# Substitutions in a minibinder against a BolA-like protein

The target, a BolA-like protein from Chaetothyriales: MAAPTDTAAEQTQSTTGITPDTLTSTLKSDPTLSPIHVDIQDISGGCGASFAALIVSDAFSGKSALQRNRMVNGILKKEISAVHAWTPRCVTGEQWEKMKGQGS

The starting binder, 88 residues long: SLLMRRIKARLAEIMRKAGEKPSEAEEILDYLKKNGLSEEQIFRQIELIEADPKGFMRRQGEPEPGAPEEAYFVLNMIASFVVRIRNQ

In silico complex, binder last:
């Protein structure tokens, strides 16, 4: 048995452990949101300080952009309070299909 | 007020170009006012956002003491609309 390196130490910031994967897992675990698709990118060069997200859920149906943003931020409150920037794009499945079909 | 009408028209246009519903602009502005921003502050923040939305998002969060976190969260949402427009 050998532990000659601390390979897990490359988690960088050590402040929160927040990554696109942890944010995605939290969103997918929420039973009310039940997202169809989640794509989150670290836009701070891997520092874990800033994230952009595409979140697709039919739970957004009938809700305004403000309501959708607040819903997502409520789910991620602990996580996003520790980051500098969080910029979700919240769409329904129908809206997402239109985005893919138009190409622009 | 005349200032708020100008702000609403400006935000509605941002939202239309970003693929959001422009009719929701009033709800966003009411939320910002509810969270303590004056009309003049809202106007200035939107100007800063339009001038450099990526810089606004990176700076996110050194608002003056007493500025509400929920207001800056919503301003960051508006900044993301502007980024979306420019990336089209």
């Amino acid at each position: 048995m050998a532990a000659p390196t601390d390979t897990a130490a490359e988690q960088t910031q050590s402040t929160t452990g927040i990554t696109p994967d942890t944010l995605t897992s939290t969103l997918k675990s929420d039973p009310t949101l039940s997202p169809i698709h989640v794509d989150i990118q670290d836009i701070s060069g891997g520092c874990g300080a800033s994230f952009a997200a595409l979140i697709v859920s039919d739970a957004f149906s009938g809700k305004s952009a403000l309501q959708r943003n607040r819903m997502v931020n409520g789910i991620l409150k602990k996580e996003i309070s520790a980051v500098h920037a969080w910029t979700p794009r919240c769409v329904t499945g129908e809206q997402w299909e239109k985005m893919k079909g138009q190409g622009s | 007020s005349l200032l708020m009408r100008r702000i609403k028209a400006r935000l509605a246009e941002i939202m239309r170009k970003a693929g959001e519903k422009p009719s929701e602009a009033e709800e966003i502005l009411d939320y910002l006012k509810k969270n303590g921003l004056s009309e003049e502050q809202i106007f200035r923040q939107i100007e800063l956002i339009e001038a450099d939305p990526k810089g606004f998002m990176r700076r996110q969060g050194e608002p003056e003491p007493g500025a509400p976190e929920e207001a800056y969260f919503v301003l960051n949402m508006i900044a993301s609309f502007v980024v979306r427009i420019r990336n089209q």

The site spans a helical patch of the target, including Ala65, Leu66 and Arg70, a strand carrying Trp86 and Thr87, and nearby loops. The binder faces it with helices 2, 4 and 5. All structures and outcomes here are computed, and none has been measured in a lab.

## R59N

Binder Arg59, in helix 4, has no lasting contact with the target. What does asparagine do here?

It ranks higher, and the variant becomes the best design so far. Asn59 makes a backbone hydrogen bond with target His84, while binder Arg58, Glu69 and Asn76 gain bonds to target Ser50, Ser81 and Thr87. The smaller, neutral residue may let this segment settle closer.

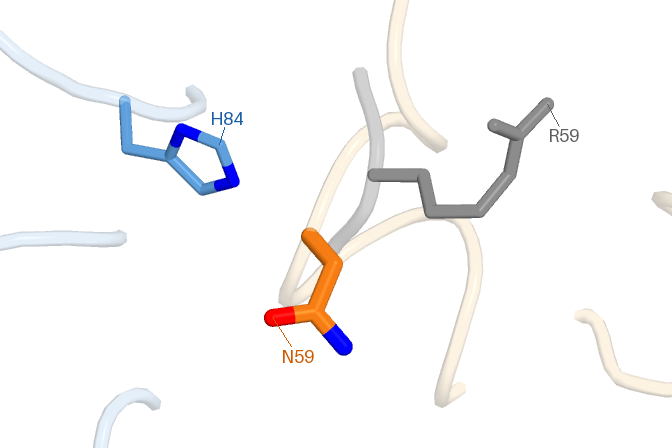
R59N beside target His84, with the old side chain gray, the new one orange and target residues blue. Each close-up shows one of several predicted models, with close polar atoms joined by dashes; only those that persist from model to model count as bonds in the text.

## Y31M and F73D

Binder Tyr31 (helix 2) rests on target Leu66 and Arg70, and binder Phe73 (helix 5) on target Ile80. How does replacing both rings fare?

Computed binding goes down. Met31 keeps only Leu66, and Asp73 merely grazes target Asn69 and Asn73. Lost hydrophobic packing is a plausible cause, though neither substitution can be singled out.

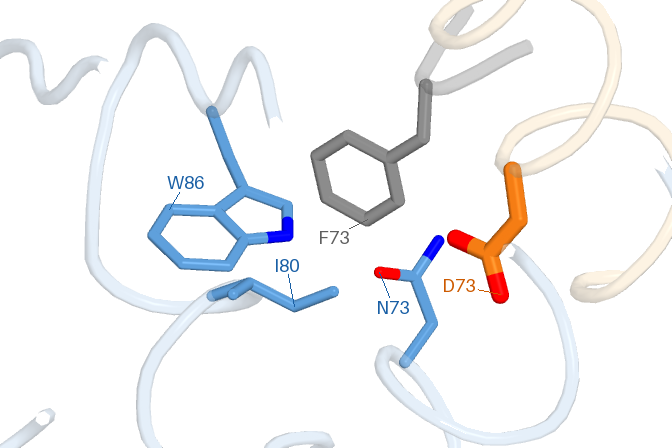
F73D with target Asn73, Ile80 and Trp86.

## Q60N

Gln60, in a binder loop, lies against target Ala85. What happens when it is one carbon shorter?

The variant underperforms in silico. Asn60 finds no steady partner, and the bonds to target Ser50, His84 and Ser81 disappear. In this setting, glutamine's reach may steady its neighbors.

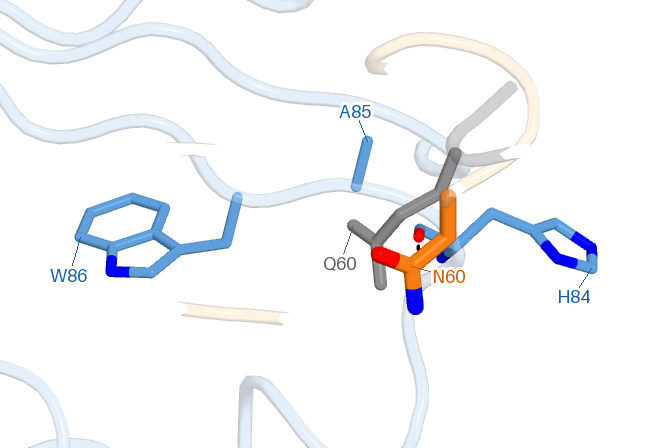
Q60N with target His84, Ala85 and Trp86.

## E24H and Y31D

In binder helix 2, Glu24 touches target Ser64 and hydrogen-bonds to the backbone of target Ala65, while Tyr31 covers target Leu66 and Arg70. What follows from changing both?

The predicted effect is negative. Asp31 keeps Leu66 and forms a salt bridge with Arg70, but His24 loses the backbone bond. The new charge pair apparently cannot offset the combined losses.

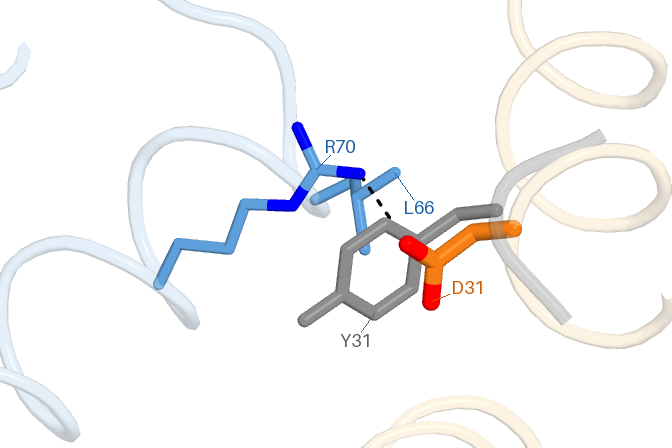
Y31D with target Leu66 and Arg70.

## R58W

Binder Arg58, in helix 4, makes a backbone hydrogen bond with target Ser50. How does tryptophan compare?

The ranking is about level, and Arg58 stays. Trp58 lies against target Ser44, Ala49 and Ser50, while hydrogen bonds elsewhere are both gained and lost. These changes may roughly cancel.

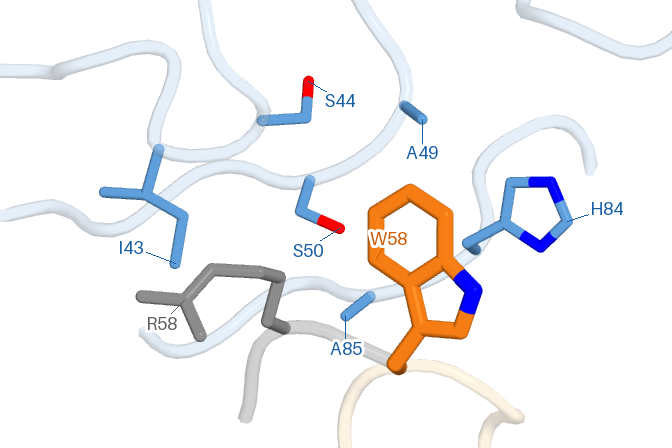
R58W with target Ile43, Ser44, Ala49 and Ser50.

## E24Y

Binder Glu24 sits against target Ser64 and bonds to the backbone of target Ala65. What does tyrosine bring?

The modelled interface deteriorates sharply. Tyr24 still touches Ser64, but the bond is gone, the binder shifts, and contacts with target Ser50, His84 and Ala85 vanish. A carboxylate suits an exposed backbone NH at the start of a helix, so Glu24 probably acts as an anchor.

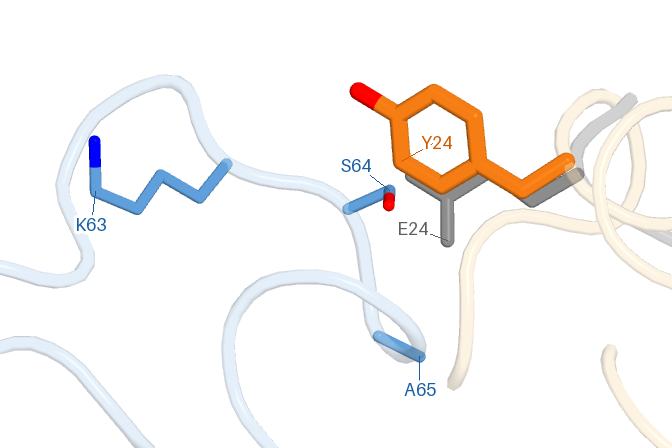
E24Y with target Lys63, Ser64 and Ala65.

## E69D and N76T

In helix 5, binder Glu69 hydrogen-bonds to target Ser81, and binder Asn76 to target Thr87 and the Trp86 backbone. How do shorter polar residues fare?

This step ranks lower. Asp69 has no stable contact, and Thr76 only brushes Trp86 and Thr87. Both seem to lack reach, but their separate costs are unknown.

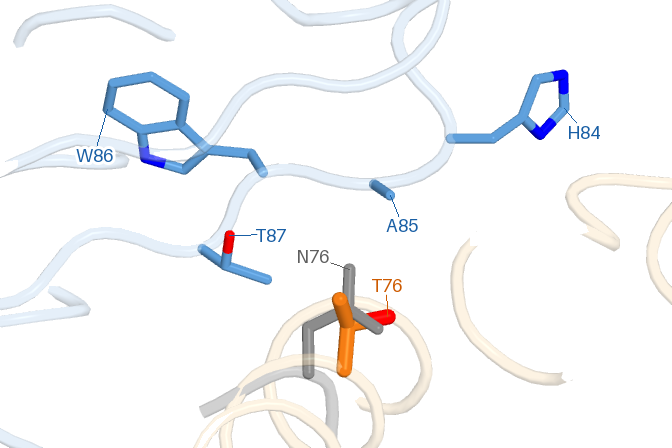
N76T with target His84, Ala85, Trp86 and Thr87.

## E24Y and N59L

Binder Glu24 bonds to target Ala65, and binder Asn59 to target His84. What is the effect of tyrosine and leucine together?

Computed binding goes down steeply. Both bonds are lost, Leu59 finds no regular partner, and the binder changes position. E24Y alone already causes a large drop, so leucine's share is unclear.

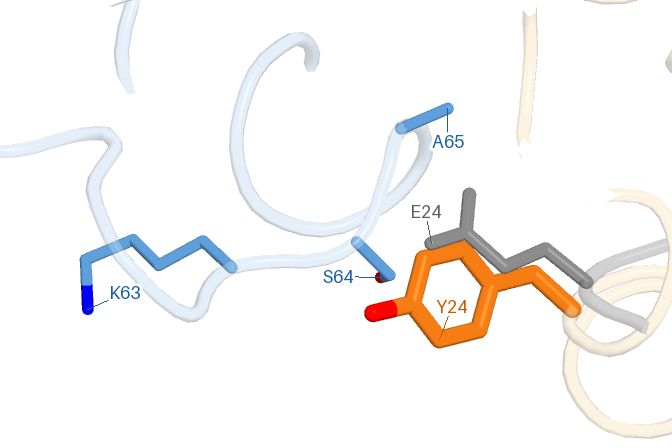
E24Y, in the double variant, with target Lys63, Ser64 and Ala65.

## F73M

Binder Phe73 leans on target Ile80. What changes with methionine?

The prediction hardly moves, and Phe73 is retained. Met73 reaches both Ile80 and Asn73 of the target, suggesting that a flexible hydrophobic chain can stand in for the ring.

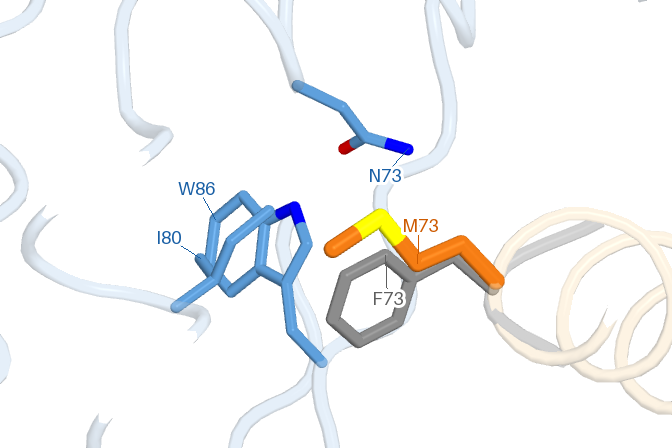
F73M with target Asn73, Ile80 and Trp86.

## N59Q

Binder Asn59 has its backbone hydrogen bond with target His84. How does a longer amide compare?

Glutamine underperforms in silico. Gln59 has no persistent contact, and other binder residues let go of target Ser50, Ala85 and Ser81. Arginine and leucine also lack the bond, so asparagine may favor a local backbone shape that permits it.

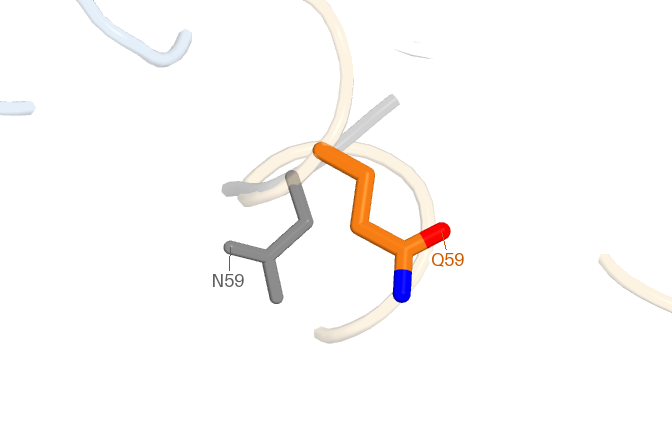
N59Q, with the old binder laid onto the new pose.

## M77H

Binder Met77, in helix 5, nestles among target Ala65, Leu66 and Asn69. What does histidine do there?

The predicted effect is strongly negative. His77 retains only Asn69. A rigid, polar ring probably cannot follow the nonpolar surface of Ala65 and Leu66 as methionine does.

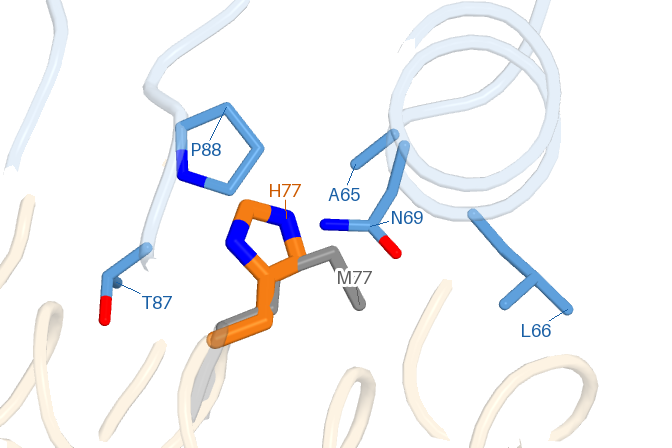
M77H with target Ala65, Leu66 and Asn69.

## Q60N and E69K

Binder Gln60 touches target Ala85, and binder Glu69 bonds to target Ser81. What happens when the shorter amide accompanies a charge reversal?

The pair outperforms the best design so far in silico, and both substitutions are carried forward. Lys69 bonds to the backbone of target Ile80, Ser81 and Val83, and Asn60 to that of target His84. Since Q60N alone ranks lower, lysine makes the difference in this background. Its positive amine likely suits the carbonyls exposed where the target helix ends.

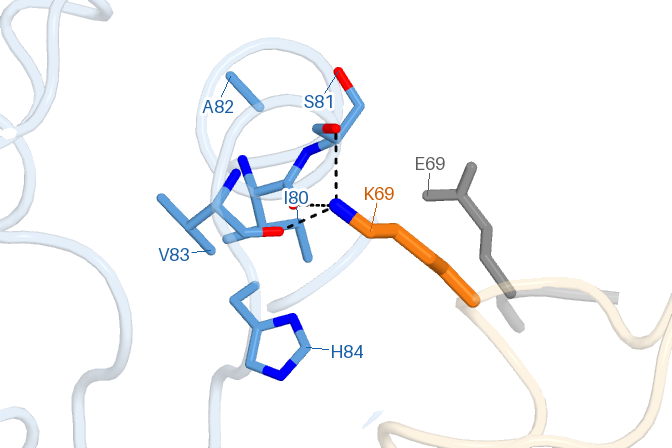
E69K with target Ile80, Ser81 and Val83.

## V74T

Binder Val74, in helix 5, contacts target Leu66. How does a polar residue of similar shape fare?

Computed binding is essentially unchanged, so Val74 remains. Thr74 only skims Leu66, while binder Tyr31 gains a bond to target Arg70. The valine contact may be a minor one.

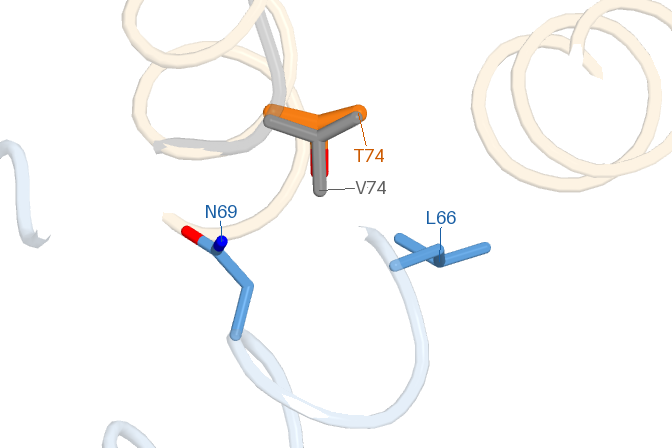
V74T with target Leu66 and Asn69.

## K69E and R84L

Binder Lys69 bonds to the target backbone around Ser81, while binder Arg84, also in helix 5, touches the like-charged target Arg89. What comes of removing both positive charges?

The modelled interface deteriorates. Leu84 keeps the Arg89 contact without the repulsion, but Glu69 engages only Ser81. Losing lysine's backbone bonds is the likely cause, although R84L is not tested alone.

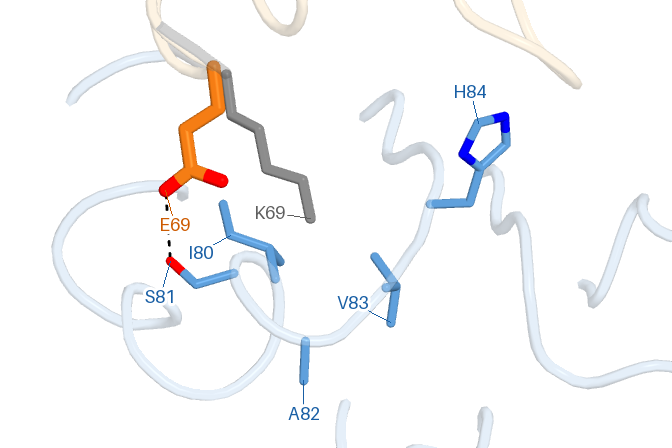
K69E with target Ile80, Ser81 and Val83.

## M57W

Binder Met57, in helix 4, rests on target Thr87. What does a bulkier side chain do?

The variant ranks lower. Trp57 touches target Ile43 as well as Thr87, but binder Arg58 loses its hold on target Ile43 and Ser50. The large ring may crowd out its neighbor.

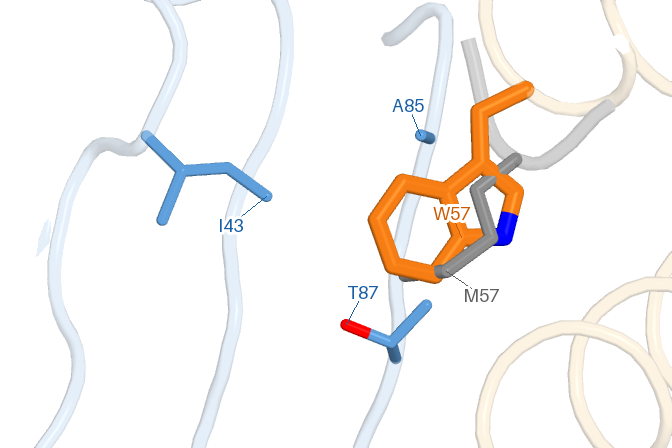
M57W with target Ile43, Ala85 and Thr87, the old binder laid onto the new pose.

## E24D and I28R

In helix 2, binder Glu24 bonds to the backbone of target Ala65, and binder Ile28 lightly contacts target Leu66. How do aspartate and arginine fare?

This step ranks far lower. Arg28 bonds to target Asn69, but Asp24 scarcely reaches Ala65, and the contacts of binder helix 4 rearrange. Aspartate may be too short to anchor, though arginine could also disturb the fit.

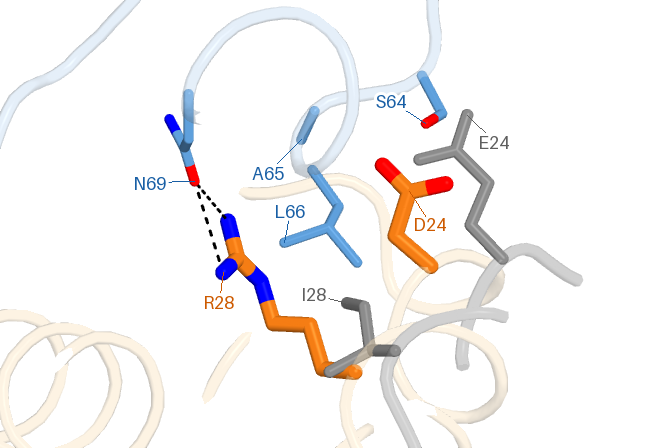
E24D and I28R with target Ser64, Ala65, Leu66 and Asn69.

## The resulting design and the target's preferences

The best design overall carries R59N, Q60N and E69K. It ranks far higher than the start, and its interface is predicted with confidence.

Its sequence: SLLMRRIKARLAEIMRKAGEKPSEAEEILDYLKKNGLSEEQIFRQIELIEADPKGFMRNNGEPEPGAPKEAYFVLNMIASFVVRIRNQ

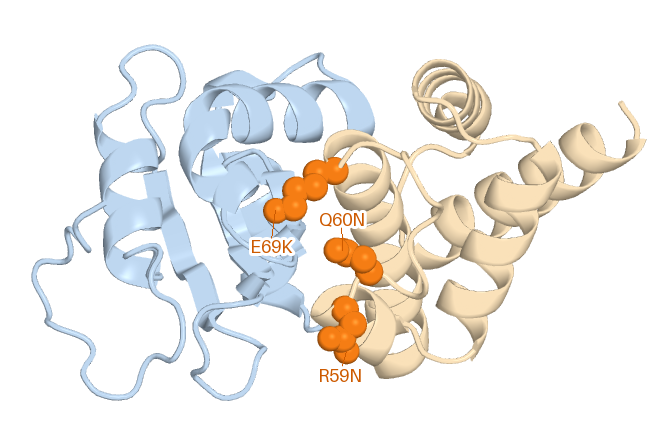
The whole complex, with the target pale blue, the binder pale orange and side chains that differ from the start as orange spheres.

The predictions favor a binder that satisfies the target's exposed backbone: glutamate at binder position 24 for target Ala65, and lysine at 69 for target Ile80, Ser81 and Val83. Near target His84 they favor asparagine at binder position 59, with asparagine at 60 supported only alongside Lys69.

They also favor nonpolar cover, with binder Met77 on target Ala65 and Leu66, binder Tyr31 nearby, and phenylalanine or methionine at 73 against target Ile80. Binder positions 58 and 74 tolerate tryptophan and threonine, respectively, without predicted gain.

The computed results argue most against replacing binder Glu24 or putting histidine at 77. They also disfavor tryptophan at 57, glutamine at 59, and shortening 69 and 76 together. A new salt bridge or extra packing need not improve predicted binding when existing contacts are lost in exchange.